The binder, an antibody Fv, covered a mostly helical surface of a Flammeovirga protein containing a co-chaperone DjlA N-terminal domain. This surface comprised a patch of leucine, methionine and aromatic side chains, bordered by short loops and by charged residues, many of them acidic. All structures and effects on binding described here were computed rather than measured.

Target sequence: MIQDKRDFLQRMIRNLEKVMLKFTGLDLELHFEEMALTIDKYLVEVLKVNESDSEEEITLKMMDLSSKTDFKELELLTDVLIYKGKFTQDKKYLSAAYKILSEIEQKDLMTFSFVRQQKLTELQSLIQKQ

Starting design: VH: QVQLQQSGPRLVRPSQTLSLTCAISGDSVSSDLVIWSWIRQSPSRGLEWLGRTKYFIFWRNEYAVSVKSRITVNPDTSRNQFTLQLNSVTPEDTALYYCARSQLNTRKPHSYYWGQGTLVTVSS VL: QSALTQPASVSGSPGQSITISCTGTSSLIEKNNTITWYQQHPDKAPKVLLYYVSRRLSGVSSRFSGSKSGNTASLTISGLQAEDQADYHCSSRVEESGTVFGGGTKLTVL

Here is the predicted structure of the unmutated complex.
């Protein structure tokens, strides 16, 4: 049971990496609904996040995943929240993502990530934006 | 309320560069999932999509095949505007030029705004 | 010459329903849901009425509806009113080609 859940999580994370790369190349106007449905699949099946969840509930669910993943994997999973927040313009997803990435930044003493710093800066701006 | 204010020359000589500006109020040119487009309209060709820029993870531009070799669409975050540059114009480029904003959303209806249009004549 | 074909003109009397067609290839219409309809009054910019074949923008009357069947998308205006007299355009978004517009249809309200 525990091993089966970890095998599923690892397979989904590997697939997610491919999905995120694909998204950077897609025509947004043509594929927006497909991208949104794909993000919702990961949100529900991997993150176990529901539309009714508060920012605090989302953050707790991501913290649970942090015990089962490394920093790179967890950062990839927070990209699901970032996409969801952007697609819906709902700050709760963005705020939860910011908290998790900030935790990674503080704890990942062995790696400096320019990409993670850019995400943090962008997220802070989006959360502050009215 | 989002508003698009167009500016630029109304007469351009053949072989020169047509440059138009679309100033944005009520939104940021760097807003996510917003597509900033240029469309033109002429009696002979009707409505013609020219190209667009958008910010999603990074800036990405796309242009119509018919003008791809001559066109650039640039965002300008410091002035909160985006521009059209069309090189080597001919009288065939005479048209009414529009800028447009499209906002995608999964929870709300999409939203669309068009500028009022700028008639550009390409003539000797 | 547009890859999306619309009738040049359509007419109707107040209270009637009219339909404007937009016909293209399978890749433009049948297998493509990124179909948008525009209304354009004289000397005005186009205004989007419907996107994704049939979804109305906020504030667009339910008298405007959209559908597609095979290679033809259709805009239907029920309860025709004088202010509906305008040009109507369709468009489709195509991979690597961008947005393709139809030639436009002039609607006259008699």

Binder residues are marked HC (heavy chain) or LC (light chain) and numbered sequentially along each chain; unmarked residues belong to the target. At the start, the HC loops lay over Thr24, Leu28, Phe32 and Phe87, while the LC met the neighbouring edge around Leu30 and Glu33.

## Step 1: HC K54Y

The swap HC K54Y was predicted to improve binding greatly, and the variant became the working design. Both side chains at this CDR-H2 position rested against Leu28, but an aromatic ring probably suited that nonpolar surface better than a flexible, charged lysine. Elsewhere, HC Arg60 and LC Tyr52 gained hydrogen bonds to the backbones of Leu26 and Glu29, respectively, while HC Ile35 lost contact with Glu29.

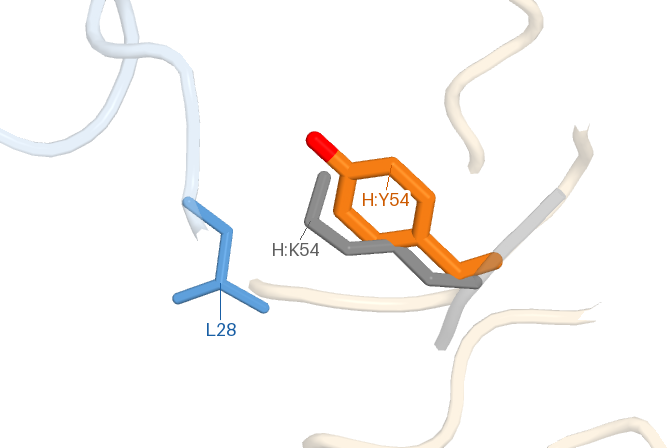
HC K54Y beside Leu28, with the old side chain in gray, the new one in orange and the target in blue. These views use one predicted model apiece and draw its polar contacts as dashes; only those that persist from model to model count as bonds in the text.

## Step 2: HC R52H + HC I57Q + LC R93W

With HC R52H + HC I57Q + LC R93W, the Fv was predicted to bind far more weakly and was discarded. Both arginines had formed salt bridges with Asp27 and Glu29, and HC Ile57 had lain against Phe23, Thr24 and Tyr83. The variant could not be placed reliably on the target. Removing positive charge from an acidic site was a plausible cause, although no swap was isolated.

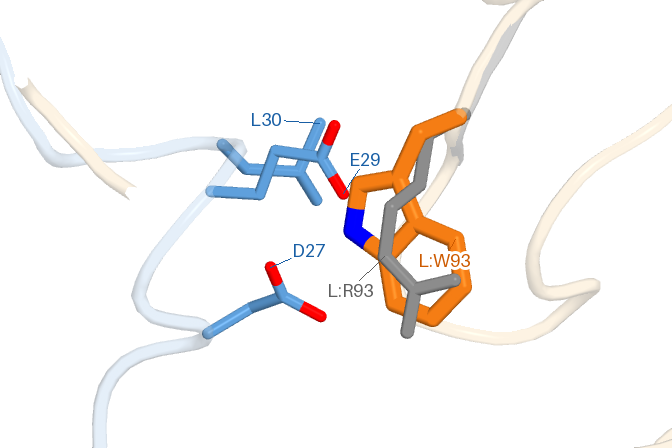
LC R93W near Asp27, Glu29 and Leu30, with the variant laid onto the earlier design's pose.

## Step 3: HC L33V + HC N105S

HC L33V + HC N105S gave a variant predicted to bind more tightly, and both swaps were kept. In CDR-H1, the shorter valine still touched Phe32, Lys86 and Phe87 but no longer Leu28. In CDR-H3, serine preserved asparagine's hydrogen bond to Gln89. New hydrogen bonds joined HC Tyr54 to the Leu28 backbone and the HC Leu104 backbone to Gln89, suggesting that the smaller pair let the loops settle closer.

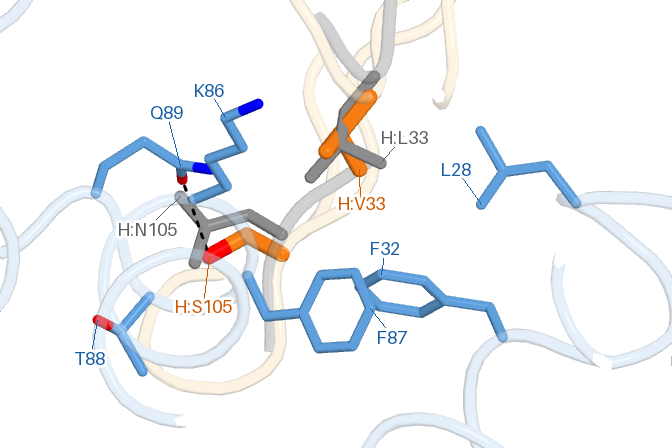
HC L33V + HC N105S with Leu28, Phe32, Lys86, Phe87 and Gln89.

## Step 4: HC D27Y + HC Q103Y

Together, HC D27Y + HC Q103Y were predicted to impair binding severely, so neither was retained. HC Asp27 in CDR-H1 had formed a salt bridge with Lys129, whereas HC Gln103 in CDR-H3 had only grazed Gln89. No dependable model of the new complex emerged, leaving lost charge pairing and added bulk as possible explanations.

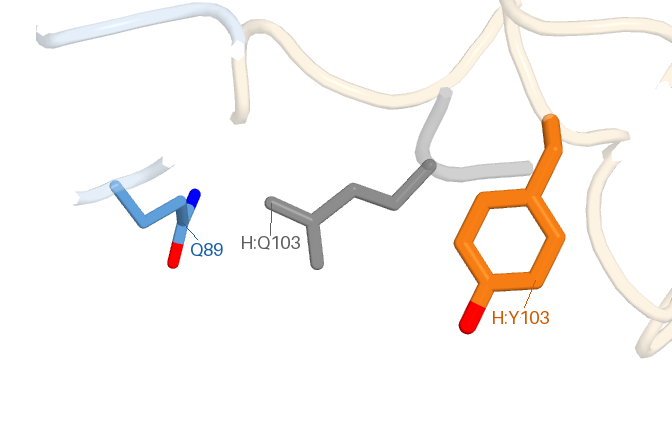
HC Q103Y next to Gln89.

## Step 5: HC L104P

The HC L104P variant was predicted to bind much more weakly and was set aside. Proline maintained leucine's contacts with Leu28 and Phe32, but the backbone hydrogen bond to Gln89 disappeared. So did the hydrogen bond from HC Tyr54 to Leu28 and the salt bridge from HC Arg107 to Asp90. Proline has no amide hydrogen and restricts the backbone, which may have distorted CDR-H3.

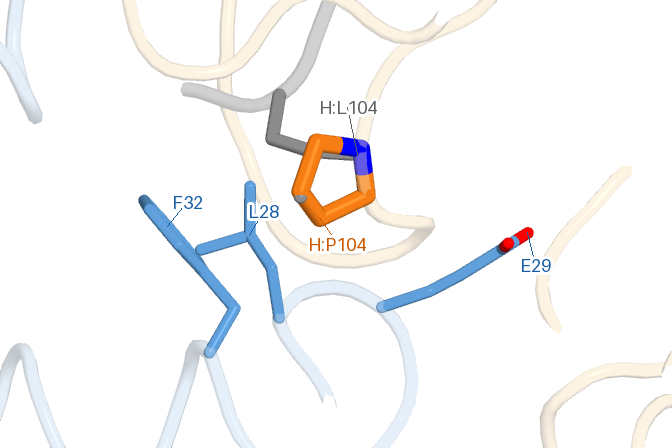
HC L104P among Leu28, Glu29 and Phe32.

## Step 6: HC I35N + HC S105V

Combining HC I35N + HC S105V was predicted to impair binding sharply, and the working design stood. HC Ile35 had touched Leu28, and HC Ser105 had hydrogen-bonded to Gln89. The variant's position was too uncertain to assign contacts. Either swap could have been a mismatch, since one put a polar group beside a leucine and the other removed a bonding hydroxyl.

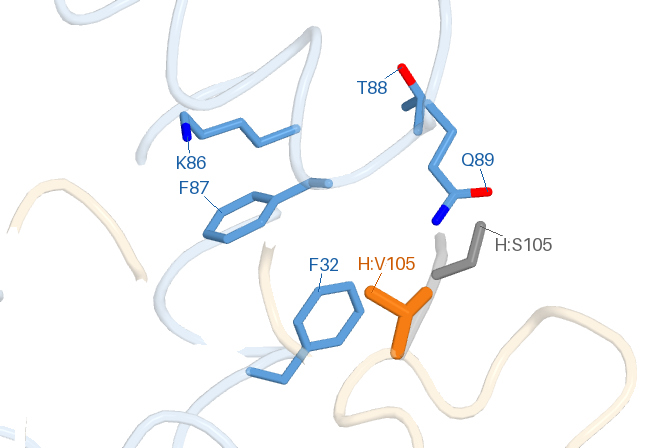
HC S105V with Phe32, Phe87, Thr88 and Gln89.

## Step 7: HC Q103R + HC L104F + LC R93Y

An Fv carrying HC Q103R + HC L104F + LC R93Y was predicted to bind far more weakly and was not pursued. HC Arg103 found no stable partner, while HC Phe104 touched Glu29 as well as Leu28 and Phe32 but lacked the backbone bond to Gln89. In CDR-L3, LC Tyr93 retained only Leu30, giving up the salt bridges to Asp27 and Glu29. CDR-H1 also lost its links to Lys129. The missing salt bridges were a likely contributor, but this step could not separate the swaps.

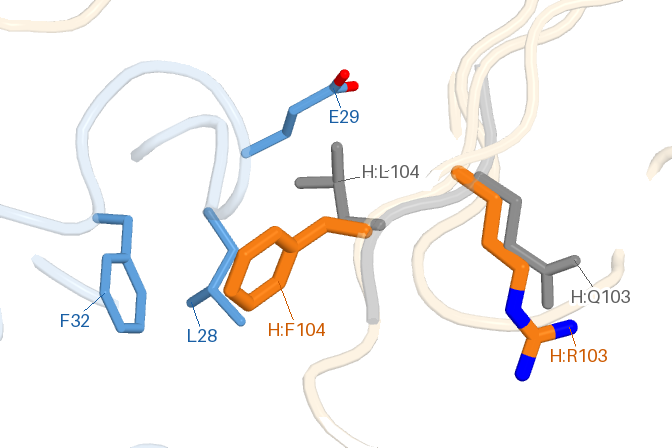
HC Q103R + HC L104F near Leu28, Glu29 and Phe32, with the old binder laid onto the new pose.

## Step 8: HC R60G

On its own, HC R60G was predicted to impair binding greatly, so the arginine stayed. From CDR-H2 it had hydrogen-bonded to the backbones of Phe23, Thr24 and Leu26, whereas glycine made no lasting contact. HC Tyr54 also lost its bond to Leu28, and HC Ile57 parted from Phe23. Arginine's ability to donate hydrogen bonds to exposed carbonyls probably anchored the loop.

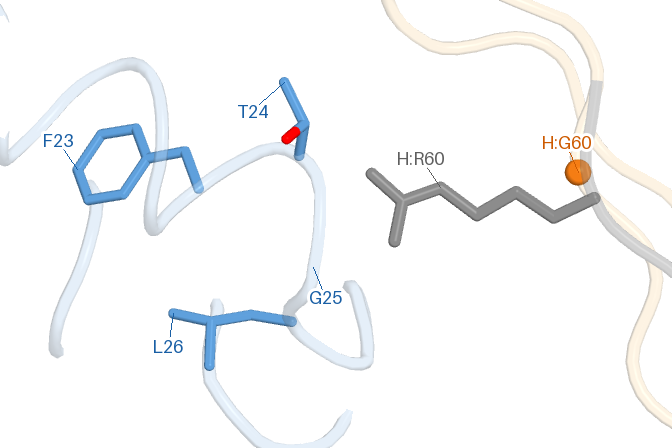
HC R60G beside Phe23, Thr24, Gly25 and Leu26.

## Step 9: HC I57M

HC I57M left predicted binding about the same and was not adopted. Methionine occupied isoleucine's place against Phe23, Thr24 and Tyr83, suggesting that this site accepted nonpolar side chains of either shape. Farther away, HC Lys108 came into contact with Gln89, while the HC Leu104 backbone lost its bond to that residue.

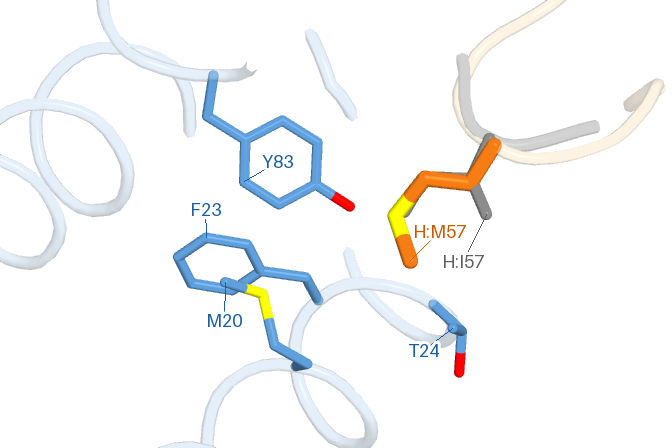
HC I57M with Met20, Phe23, Thr24 and Tyr83.

## Step 10: HC F58R + HC Q103R + HC L104F

After HC F58R + HC Q103R + HC L104F, the Fv was predicted to bind more tightly, and all three swaps entered the working design. In CDR-H2, HC Arg58 replaced packing against Thr24 with a hydrogen bond to its backbone. HC Arg103, like glutamine, only brushed Gln89. The larger HC Phe104 added Glu29 to its contacts with Leu28 and Phe32 and preserved the backbone bond to Gln89, although HC Val33 lost touch with Phe32. The new hydrogen bond, the broader packing or both may have helped. Step 7 had shared both CDR-H3 swaps, which pointed to LC R93Y as its likely liability.

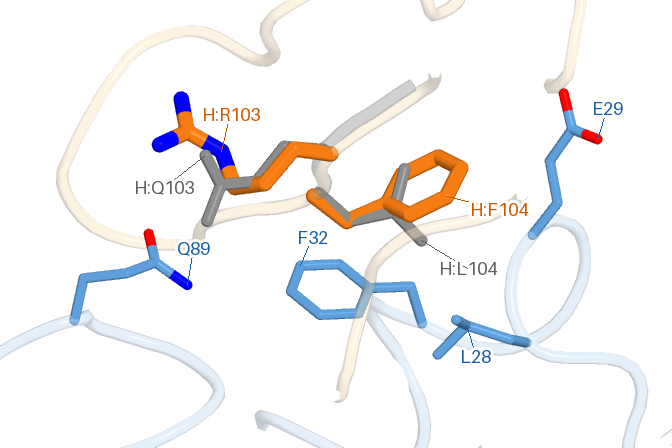
HC Q103R + HC L104F with Leu28, Glu29, Phe32 and Gln89.

## Step 11: HC R58M + HC R103N + LC Y52E

The set HC R58M + HC R103N + LC Y52E was predicted to impair binding heavily and was dropped. HC Met58 touched Thr24 without the hydrogen bond, and HC Asn103 scarcely reached Glu29. In CDR-L2, LC Glu52 lost tyrosine's contact with Glu33, possibly through repulsion between like charges. The binder also shifted, bringing HC Tyr55 onto Glu122 and taking HC Val33 off Lys86 and Phe87. No single swap could be blamed.

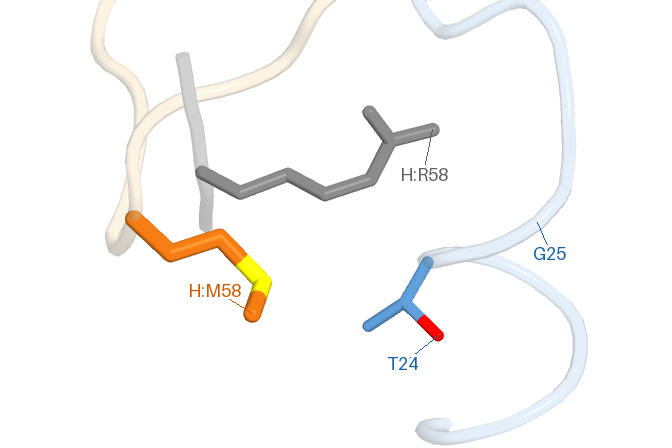
HC R58M beside Thr24 and Gly25.

## Step 12: LC R93Y

With LC R93Y alone, the design was predicted to bind much more weakly, and the swap was rejected. Arginine had formed a salt bridge with Asp27 and lain along Glu29 and Leu30; tyrosine touched only Glu33. Hydrogen bonds from HC Ser31 to Lys129 and from the HC Phe104 backbone to Gln89 also vanished. Consistent with steps 2 and 7, a neutral ring appeared unable to replace a positive charge at this acidic edge.

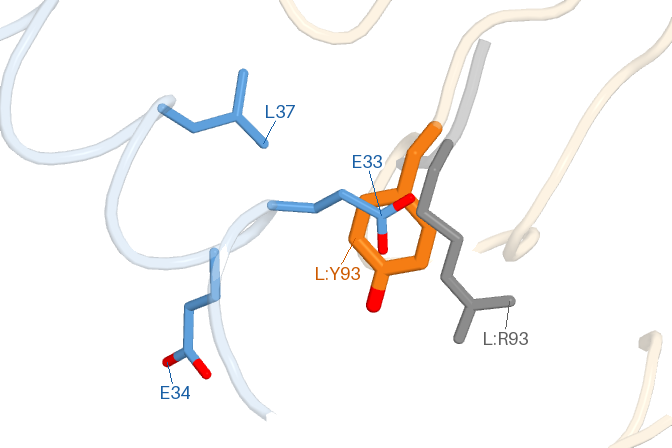
LC R93Y near Glu33, Glu34 and Leu37, with the old binder laid onto the new pose.

## Step 13: HC R107K

The swap HC R107K was predicted to leave binding essentially unchanged, and arginine was retained. Lysine at this CDR-H3 position kept the salt bridge to Glu51 and the contact with Thr88 but no longer engaged Asp90. A positive charge paired with Glu51 therefore seemed sufficient.

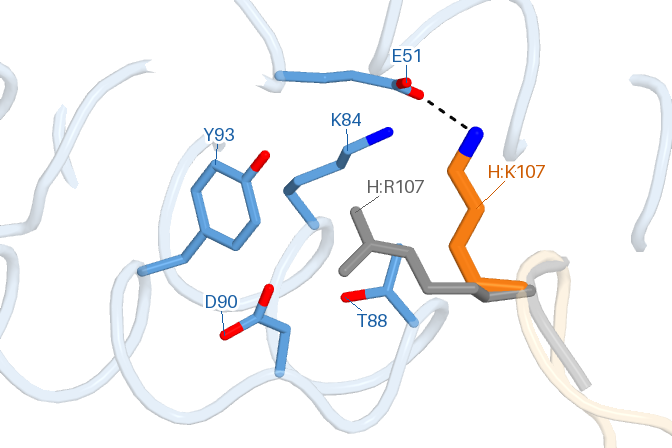
HC R107K with Glu51, Lys84, Thr88, Asp90 and Tyr93.

## Step 14: HC V33E + HC R58Y

HC V33E + HC R58Y produced an Fv predicted to bind far more weakly, which was not carried forward. Valine had nestled against Lys86 and Phe87, whereas glutamate made only glancing contact with Lys86 and Gln89. HC Tyr58 leaned on Thr24 without bonding to its backbone. The binder moved, and neighbouring CDR-H1 residues lost contacts with Leu28, Lys86 and Lys129. A charge beside the nonpolar patch was probably costly, though the lost hydrogen bond may also have mattered.

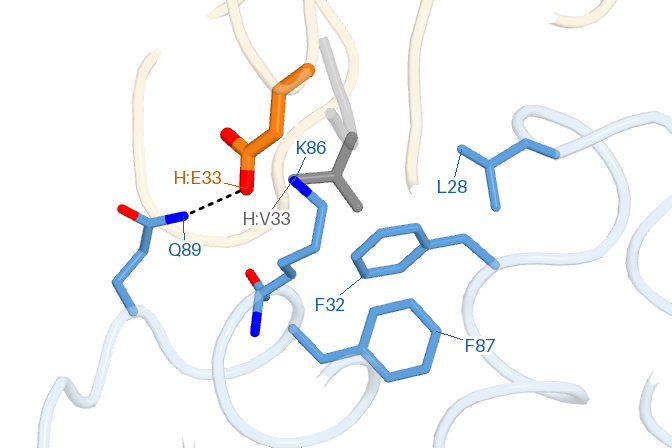
HC V33E among Leu28, Phe32, Lys86, Phe87 and Gln89.

## Step 15: HC F56V + LC E95H

The pair HC F56V + LC E95H was predicted to impair binding greatly and was discarded. HC Phe56 in CDR-H2 had sat among Leu28, Met35, Tyr83 and Phe87, while LC Glu95 in CDR-L3 had touched Leu30 and hydrogen-bonded to His31. No trustworthy bound arrangement was obtained. Valine may have been too small to fill the ring's place, but its effect could not be separated from that of histidine.

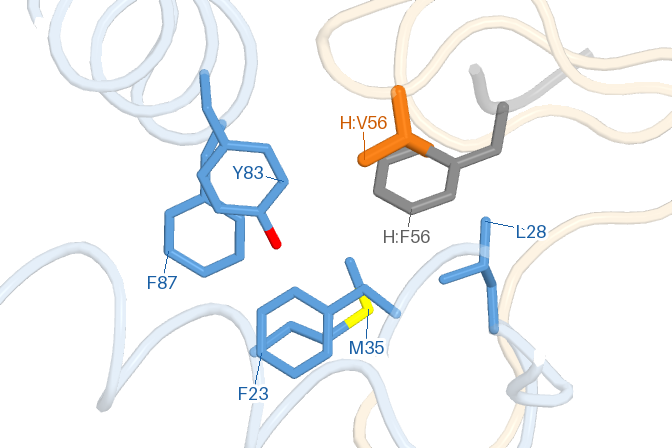
HC F56V with Phe23, Leu28, Met35, Tyr83 and Phe87.

## Final design and target preferences

The best design came from step 10 and carried L33V + K54Y + F58R + Q103R + L104F + N105S, all on the HC. It was predicted to bind far more tightly than the start, with a confidently modelled interface.

Final design: VH: QVQLQQSGPRLVRPSQTLSLTCAISGDSVSSDVVIWSWIRQSPSRGLEWLGRTYYFIRWRNEYAVSVKSRITVNPDTSRNQFTLQLNSVTPEDTALYYCARSRFSTRKPHSYYWGQGTLVTVSS VL: QSALTQPASVSGSPGQSITISCTGTSSLIEKNNTITWYQQHPDKAPKVLLYYVSRRLSGVSSRFSGSKSGNTASLTISGLQAEDQADYHCSSRVEESGTVFGGGTKLTVL

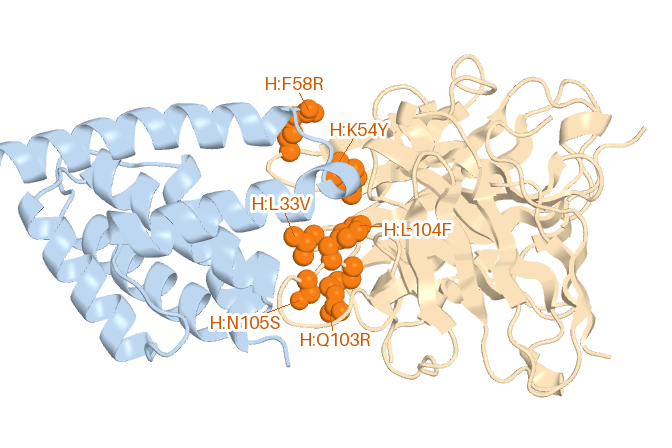
The whole final complex, with the target in pale blue, the binder in pale orange and side chains that differ from the start as orange spheres.

The predictions favored nonpolar cover over Leu28, Phe32, Tyr83 and Phe87, supplied by the rings of HC Tyr54, HC Phe56 and HC Phe104 and the smaller HC Val33 and HC Ile35. Of these, only HC Tyr54 showed a benefit in isolation. HC position 57 accepted isoleucine or methionine.

Around that patch, they favored positive charge facing acidic residues: HC Arg52 and LC Arg93 near Asp27 and Glu29, and arginine or lysine at HC position 107 near Glu51. They also favored hydrogen bonds to the backbone from Phe23 to Leu26, most clearly from HC Arg60 and possibly from HC Arg58, with HC Ser105 providing a polar partner for Gln89.

The clearest changes to avoid were glycine at HC position 60, proline at HC position 104 and a neutral aromatic at LC position 93. Combined swaps argued less firmly against polar or charged groups on the nonpolar patch, a smaller residue in place of HC Phe56, and an acidic side chain facing Glu33.